Designing a minibinder against a Piscirickettsiaceae transglutaminase

Our target was a transglutaminase from Piscirickettsiaceae, or possibly one domain of it, with this sequence: MAKRILWRPSSPHLSVFSSIQKWLLALIFFVATASYALNQVMLDFSRFYNAVSSEYGEQRGRLAKTWQTTLEQMQGMSDLQKLQEANTFVNKVVYYQSDMSNNRVADHWSSLAETFGKGVGDCEDYAIAKYVTLRLAGVADEHLRLIYVKAFYAGRTQAHMVLGYYATPDAMPLILDNLIGEVKPASQRSDLNPVFSFNSRGLWAGLSKATTSNPMARLSRWQQVVTKLKQEGISL

The site combined hydrophobic and aromatic side chains on the target's strands with several acidic and basic residues. A 79-residue minibinder approached it mainly through its third and fourth helices, starting from this sequence: MTKEEFEAFIEKHKDADEAEFQEALYAVAPTEEDELEELFDNQYDFVKDLLNNEDLSDEEFAKGLGHALVIFKYLQENQ

Backbone model:
């Protein structure tokens, strides 16, 4: 007849560890949730509508409402479907006009309310409008770059700007362009040769990335756009 | 602009704001297509040099990047 001796482990340290583990997990969840919330793209549509309509009139304000409906429809789409919707929308509602008003001063990049309100823009204004639209539609910033290219168009080489979608950092990008309506991989755009690219947090020439942690934070032209977008109800 | 002329221009105007840099650039920059192609190549090298220069302050980097964007705008408008 074998006697079993059950000794009961006392675990005051286990109880302490369990409480500490719960608080550590709660802190990790809170920090992750707070970090995620601080990175969210936000639209105050009432403010955006007022920014467009009060400066540019009610007809342009109705365009902002159509844009909001398009954004709402995009929420259920894949990233690839979102790219085509954004490209189609912006190319339809903006007409090309170069900024020739003041060649003796630094170039101006338009906010979204300016571009939609005026109904005209140059290639940077198209690309920025698509970038903002896609960010609001839930496409992550890490997938998007504004790309300065050498373009061959109408028998001439010209400087041009497009939006690229990168599924991964070194993937073949999909190109959103105001020159054509279809979103194509860069491999089918041999008319475009990239010079450099950027987004809200990085700058690239080819695969080389800037060594500074946030090169765009000090670019006055970009910060002016970001500031105007905030005033218009768009937080990137 | 030859590469040597371009590098001298960049060094001469490295502290200029974008409006001053634009004015200086428009006074000397080429309009002929083959010279514009050379300016494209020089700008590409300039941007790569900015990216790889670990000795630049954030302010120096941002100013250099602003100058690169002025050059790109010139190229865009003169083609």
């Amino acid at each position: 007849m074998a006697k079993r001796i059950l000794w009961r482990p006392s675990s005051p340290h286990l109880s302490v560890f369990s409480s500490i583990q719960k608080w550590l997990l709660a802190l990790i969840f809170f920090v992750a949730t707070a970090s995620y919330a601080l990175n969210q793209v936000m639209l105050d549509f009432s403010r955006f509508y007022n920014a467009v309509s009060s400066e540019y009139g009610e007809q342009r304000g109705r365009l902002a409402k159509t844009w909001q409906t398009t954004l709402e429809q995009m929420q259920g789409m894949s990233d690839l479907q979102k790219l085509q919707e954004a490209n189609t929308f912006v190319n339809k509602v903006v007409y090309y006009q170069s900024d020739m008003s003041n060649n003796r001063v630094a170039d101006h990049w338009s906010s979204l309310a300016e571009t939609f309100g005026k109904g005209v823009g140059d290639c940077e204004d198209y690309a920025i409008a698509k970038y903002v639209t896609l960010r609001l539609a839930g496409v992550a910033d890490e997938h998007l770059r504004l790309i300065y290219v050498k373009a061959f168009y109408a028998g001439r080489t010209q400087a041009h700007m497009v939006l690229g979608y990168y599924a991964t950092p070194d993937a073949m990008p999909l190109i959103l362009d105001n020159l054509i309506g279809e979103v194509k991989p860069a491999s089918q755009r041999s008319d475009l040769n990239p010079v450099f690219s950027f987004n809200s947090r990085g700058l690239w020439a080819g695969l080389s990335k800037a060594t500074t942690s946030n090169p765009m934070a000090r670019l006055s032209r970009w910060q002016q756009v970001v500031t105007k977008l905030k005033q218009e109800g768009i937080s990137l | 602009m030859t590469k040597e002329e371009f590098e001298a221009f960049i060094e001469k105007h490295k502290d200029a704001d974008e409006a001053e840099f634009q004015e200086a650039l428009y006074a000397v920059a080429p309009t002929e297509e083959d010279e514009l192609e050379e300016l494209f190549d020089n700008q590409y090298d300039f941007v790569k040099d900015l990216l790889n220069n670990e000795d630049l302050s954030d302010e120096e980097f941002a100013k250099g990047l602003g100058h690169a964007l002025v050059i790109f705008k010139y190229l865009q408008e003169n083609q």

In each round, a script chose mutations and applied them to the running best. All the structures and outcomes came from a predictive model, so real binding may differ.

Round 1. Mutating valine 47 to leucine, in the binder's third helix, was predicted to be very harmful. Valine had rested against the target's Phe196, and with leucine the binder could no longer be placed reliably. Both are hydrophobic, so valine's compact shape may have mattered. The starting design remained the running best.

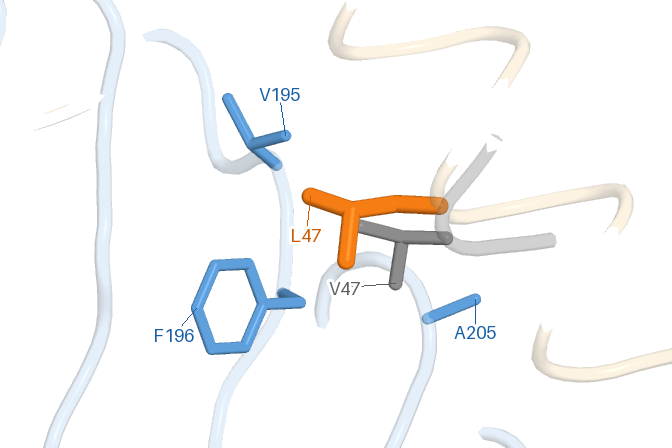
Valine 47 to leucine near target Val195, Phe196 and Ala205, with the old side chain gray, the new one orange and target residues blue. Each close-up shows one of several predicted models, with close polar atoms joined by dashes; the text counts only contacts that most of the models share.

Round 2. Glutamate 35 to aspartate, in the same helix, scored above the starting design and became the running best. Neither side chain held a lasting contact with the target. Elsewhere, binder Val47 reached target Val195, binder Asp58 met target Ala217, and the backbone of binder Leu56 hydrogen-bonded to target Arg218, while contacts with target Val105 and Ala210 were lost. The benefit was presumably indirect.

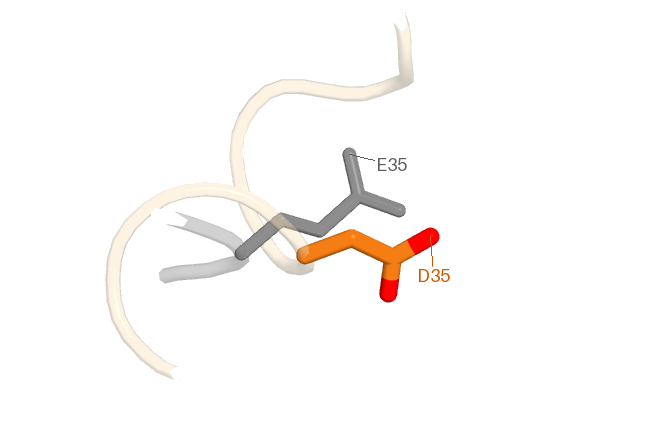
Glutamate 35 to aspartate, with no target residue near enough to draw.

Round 3. Leucine 69 to aspartate, in the fourth helix, was strongly disfavored by the calculation and dropped. Leucine had nestled among the target's Trp109, Tyr148, Phe196 and Arg221, and afterward no dependable arrangement emerged. Burying a charge in that largely aromatic patch was probably costly.

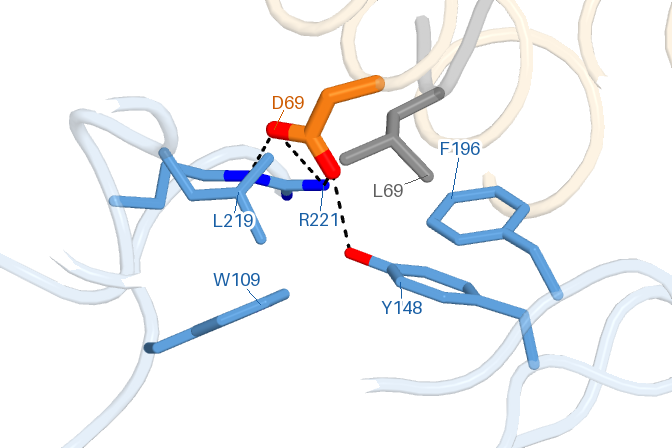
Leucine 69 to aspartate among target Trp109, Tyr148, Phe196, Leu219 and Arg221.

Round 4. Glutamate 37 to tyrosine, in the third helix, came with phenylalanine 72 to tryptophan, in the fourth. The pair scored far below the running best and was discarded. Tyrosine touched target Thr157 but lost glutamate's hydrogen bond to it. Tryptophan kept phenylalanine's contacts with target Tyr148 and Ala159 and added Val149 and Val195, but the binder shifted. Extra bulk may have displaced it, though neither mutation could be blamed alone.

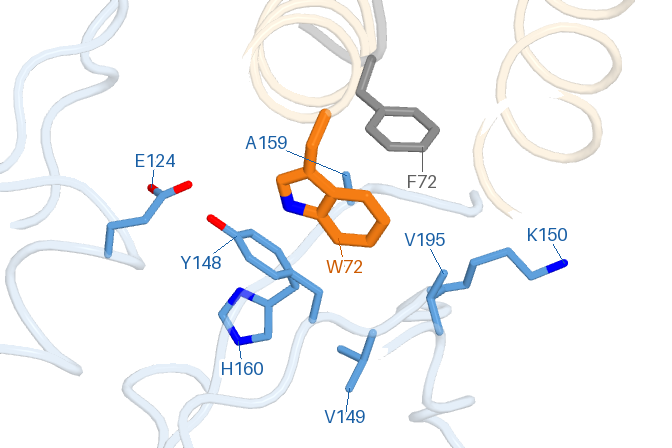
Phenylalanine 72 to tryptophan near target Tyr148, Val149, Ala159 and Val195.

Round 5. With aspartate 58 to leucine, in the fourth helix, the design scored far below the running best, so aspartate stayed. It had touched target Ala217 and formed a salt bridge with Arg218. Leucine cannot pair with a charge, which may explain why the binder's placement became uncertain.

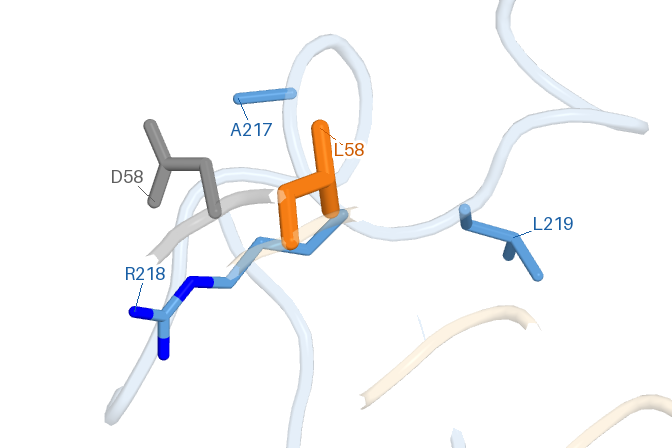
Aspartate 58 to leucine, overlaid on the earlier pose, beside target Ala217, Arg218 and Leu219.

Round 6. Glutamate 37 to threonine and leucine 69 to methionine were together predicted to be very harmful, and neither was kept. The original residues had supplied the hydrogen bond to target Thr157 and the packing against the aromatic patch. The variant gave no trustworthy complex, and the two effects could not be separated.

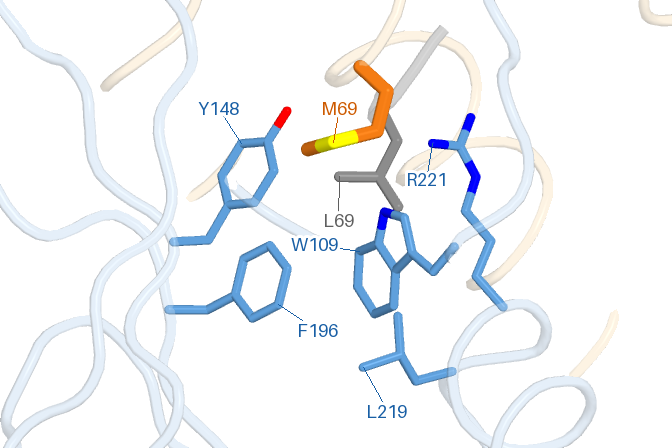
Leucine 69 to methionine, overlaid on the earlier pose, near target Trp109, Tyr148 and Phe196.

Round 7. Lysine 73 to glutamate, in the fourth helix, was heavily disfavored by the calculation and set aside. Lysine had formed a salt bridge with target Glu124, whereas glutamate only grazed target Asn103 and Val105. This acidic part of the target probably repelled another negative charge.

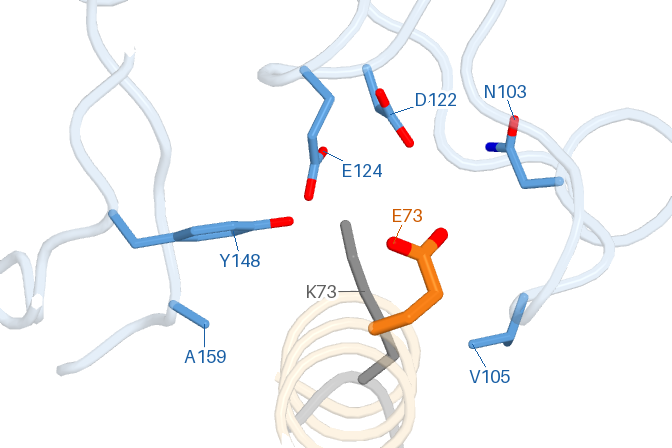
Lysine 73 to glutamate near target Asn103, Val105, Asp122 and Glu124.

Round 8. Lysine 73 to arginine was predicted to be harmless, scoring about level with the running best, which kept its lysine. Arginine preserved the salt bridge to target Glu124 and added others to Asp107 and Asp122. Positive charge seemed to be what counted, with no evident reward for extra partners.

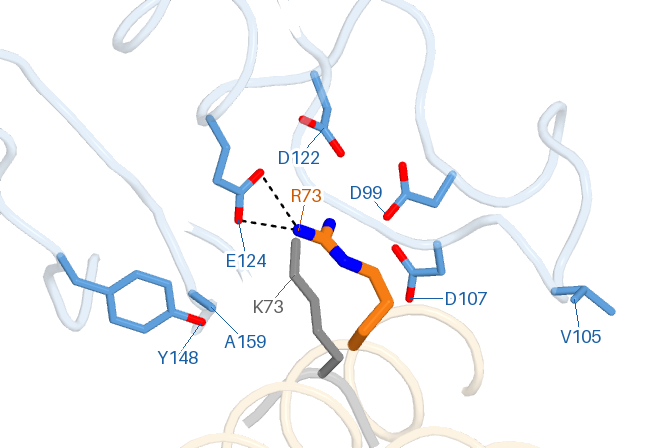
Lysine 73 to arginine near target Asp107, Asp122 and Glu124.

Round 9. Leucine 69 to glutamine scored far below the running best and was rejected. Where leucine had filled the target's aromatic patch, glutamine left the model without a convincing fit. Since glutamine is neutral, this suggested that polarity or altered shape was enough to hurt, even without aspartate's charge.

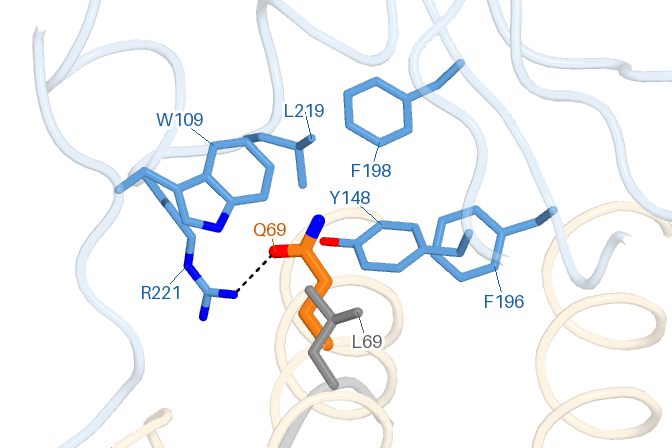
Leucine 69 to glutamine near target Trp109, Tyr148, Phe196 and Phe198.

Round 10. Aspartate 58 to glutamate was disfavored by the calculation and was not carried forward. Glutamate still lay against target Arg218, but lost the salt bridge and the contact with Ala217. The backbone hydrogen bond from binder Leu56 went too. The charge was unchanged, so aspartate's shorter reach apparently suited this spot.

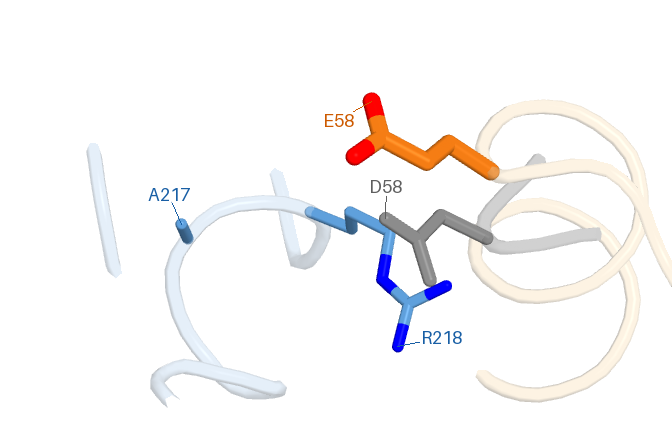
Aspartate 58 to glutamate beside target Ala217 and Arg218.

Round 11. Changing valine 47 to methionine was predicted to be harmful, and valine was retained. It had touched both Val195 and Phe196 on the target, while methionine reached only Phe196. Flexibility may have made methionine less disruptive than leucine, but neither matched the smaller valine.

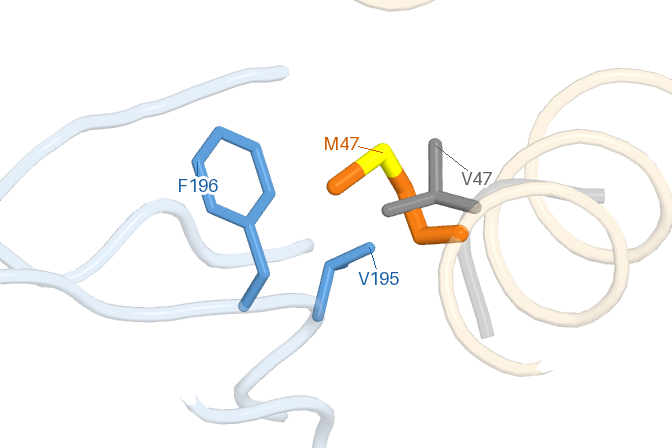
Valine 47 to methionine beside target Val195 and Phe196.

Round 12. Tyrosine 44 to threonine, in the third helix, was favored by the calculation and joined Asp35 in the running best. Threonine maintained the packing against target Val195 while giving up tyrosine's hydrogen bond to the backbone of Pro194. Perhaps a smaller residue sat more comfortably, but the contacts alone did not explain the gain.

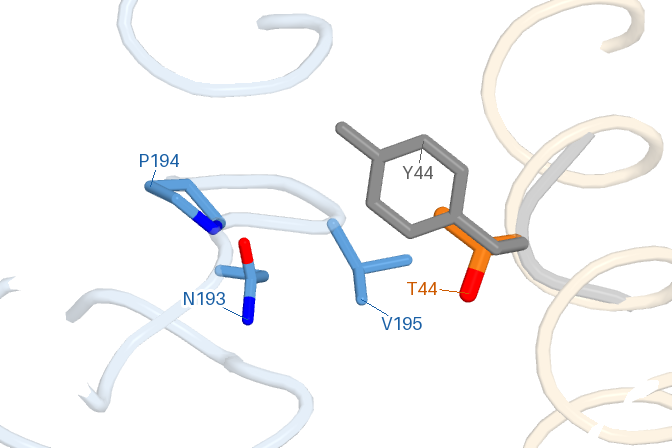
Tyrosine 44 to threonine near target Asn193, Pro194 and Val195.

Round 13. Glutamate 18 to lysine, in the second helix, was combined with aspartate 58 to glutamate. The result scored far below the running best and was dropped. Binder Glu18 had paired with target Arg221 while lying near the like charge of Asp107; lysine paired with Asp107 but faced Arg221. Binder Glu58 kept the salt bridge to target Arg218 this time, yet again lost Ala217. That mutation had scored poorly alone in an earlier design, so the lysine's share was unclear.

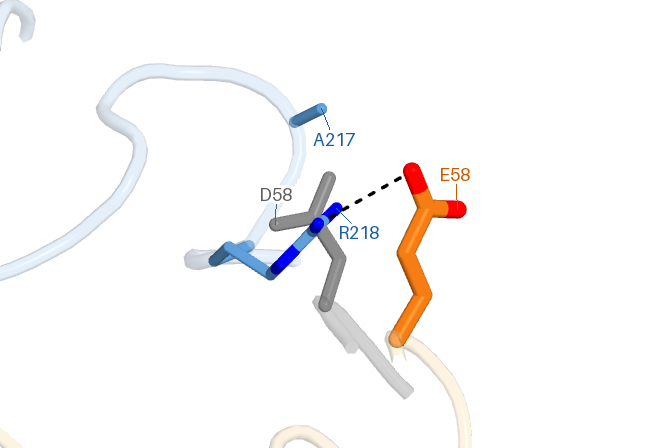
Aspartate 58 to glutamate, shown with target Ala217 and Arg218.

Round 14. Phenylalanine 61 to serine and glutamate 77 to leucine, both in the fourth helix, were jointly predicted to be helpful and entered the running best. Phenylalanine had leaned on target Leu203 and Arg218; serine let go of Leu203 but added a hydrogen bond to Arg218. Glutamate had sat near target Asp99, and leucine removed that likely repulsion without making a stable contact. Either change, or both, could have supplied the gain.

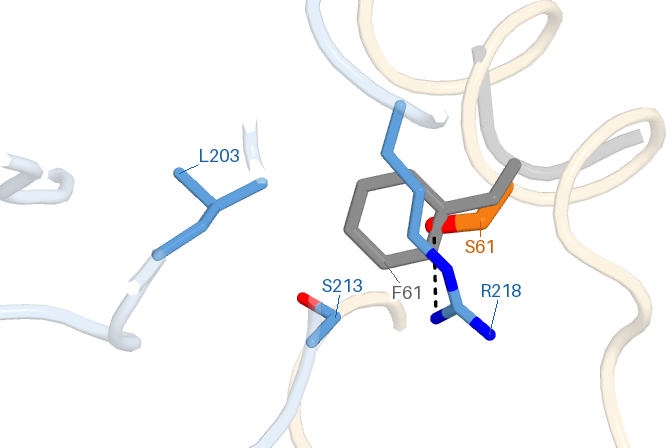
Phenylalanine 61 to serine near target Leu203, Ser213 and Arg218.

Round 15. Leucine 77 to isoleucine scored about even with the running best, so leucine stayed. Isoleucine touched target Met100, where leucine had no consistent partner, but this hydrophobic contact brought no clear advantage.

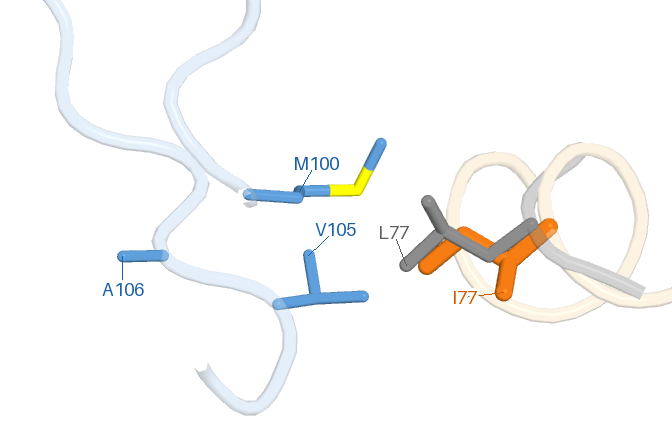
Leucine 77 to isoleucine near target Met100, Val105 and Ala106.

Round 16. Leucine 77 to tryptophan scored below the running best and was not kept. Tryptophan also gained a contact with target Met100, but binder Gln76 and Gln79 lost their packing against target Gln158 and Thr157, respectively. The large ring may have unsettled the end of the binder.

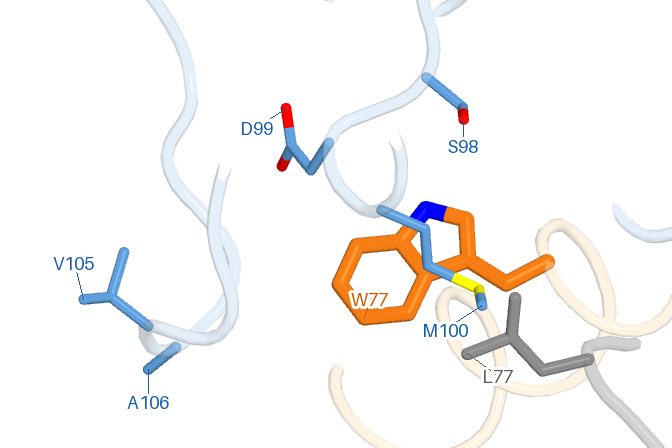
Leucine 77 to tryptophan near target Asp99, Met100 and Val105.

The overall best design came from round 14. It carried Asp35, Thr44, Ser61 and Leu77, scored far above the start, and had a confidently predicted interface. Its sequence was: MTKEEFEAFIEKHKDADEAEFQEALYAVAPTEEDDLEELFDNQTDFVKDLLNNEDLSDEESAKGLGHALVIFKYLQLNQ

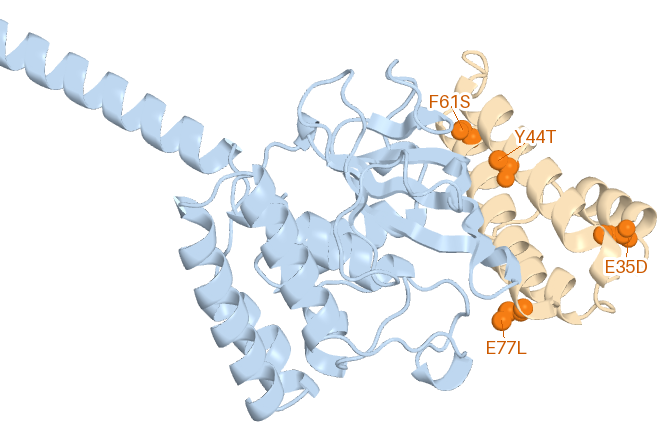
The final complex, with the target pale blue, the binder pale orange and the mutated side chains as orange spheres.

So what did this target want from a binder? The predictions favored a closely fitted hydrophobic center, with binder Leu69 against target Tyr148 and Phe196, compact Val47 against target Val195 and Phe196, and small Thr44 on target Val195. Binder Phe72 completed that surface. Around it, they favored a short acidic side chain at binder position 58, facing target Arg218, and lysine or arginine at 73, facing target Asp122 and Glu124. The best model also held salt bridges from binder Glu18 to target Arg221, and from binder Glu37 and Asp41 to target Lys150, though none was tested alone.

Elsewhere on the binder, the predictions favored aspartate at 35, and serine at 61 together with leucine or isoleucine at 77. They argued against polar residues at 69, larger ones at 47, a longer or nonpolar one at 58, negative charge at 73, tryptophan at 77, and bulkier aromatics at 37 and 72 together.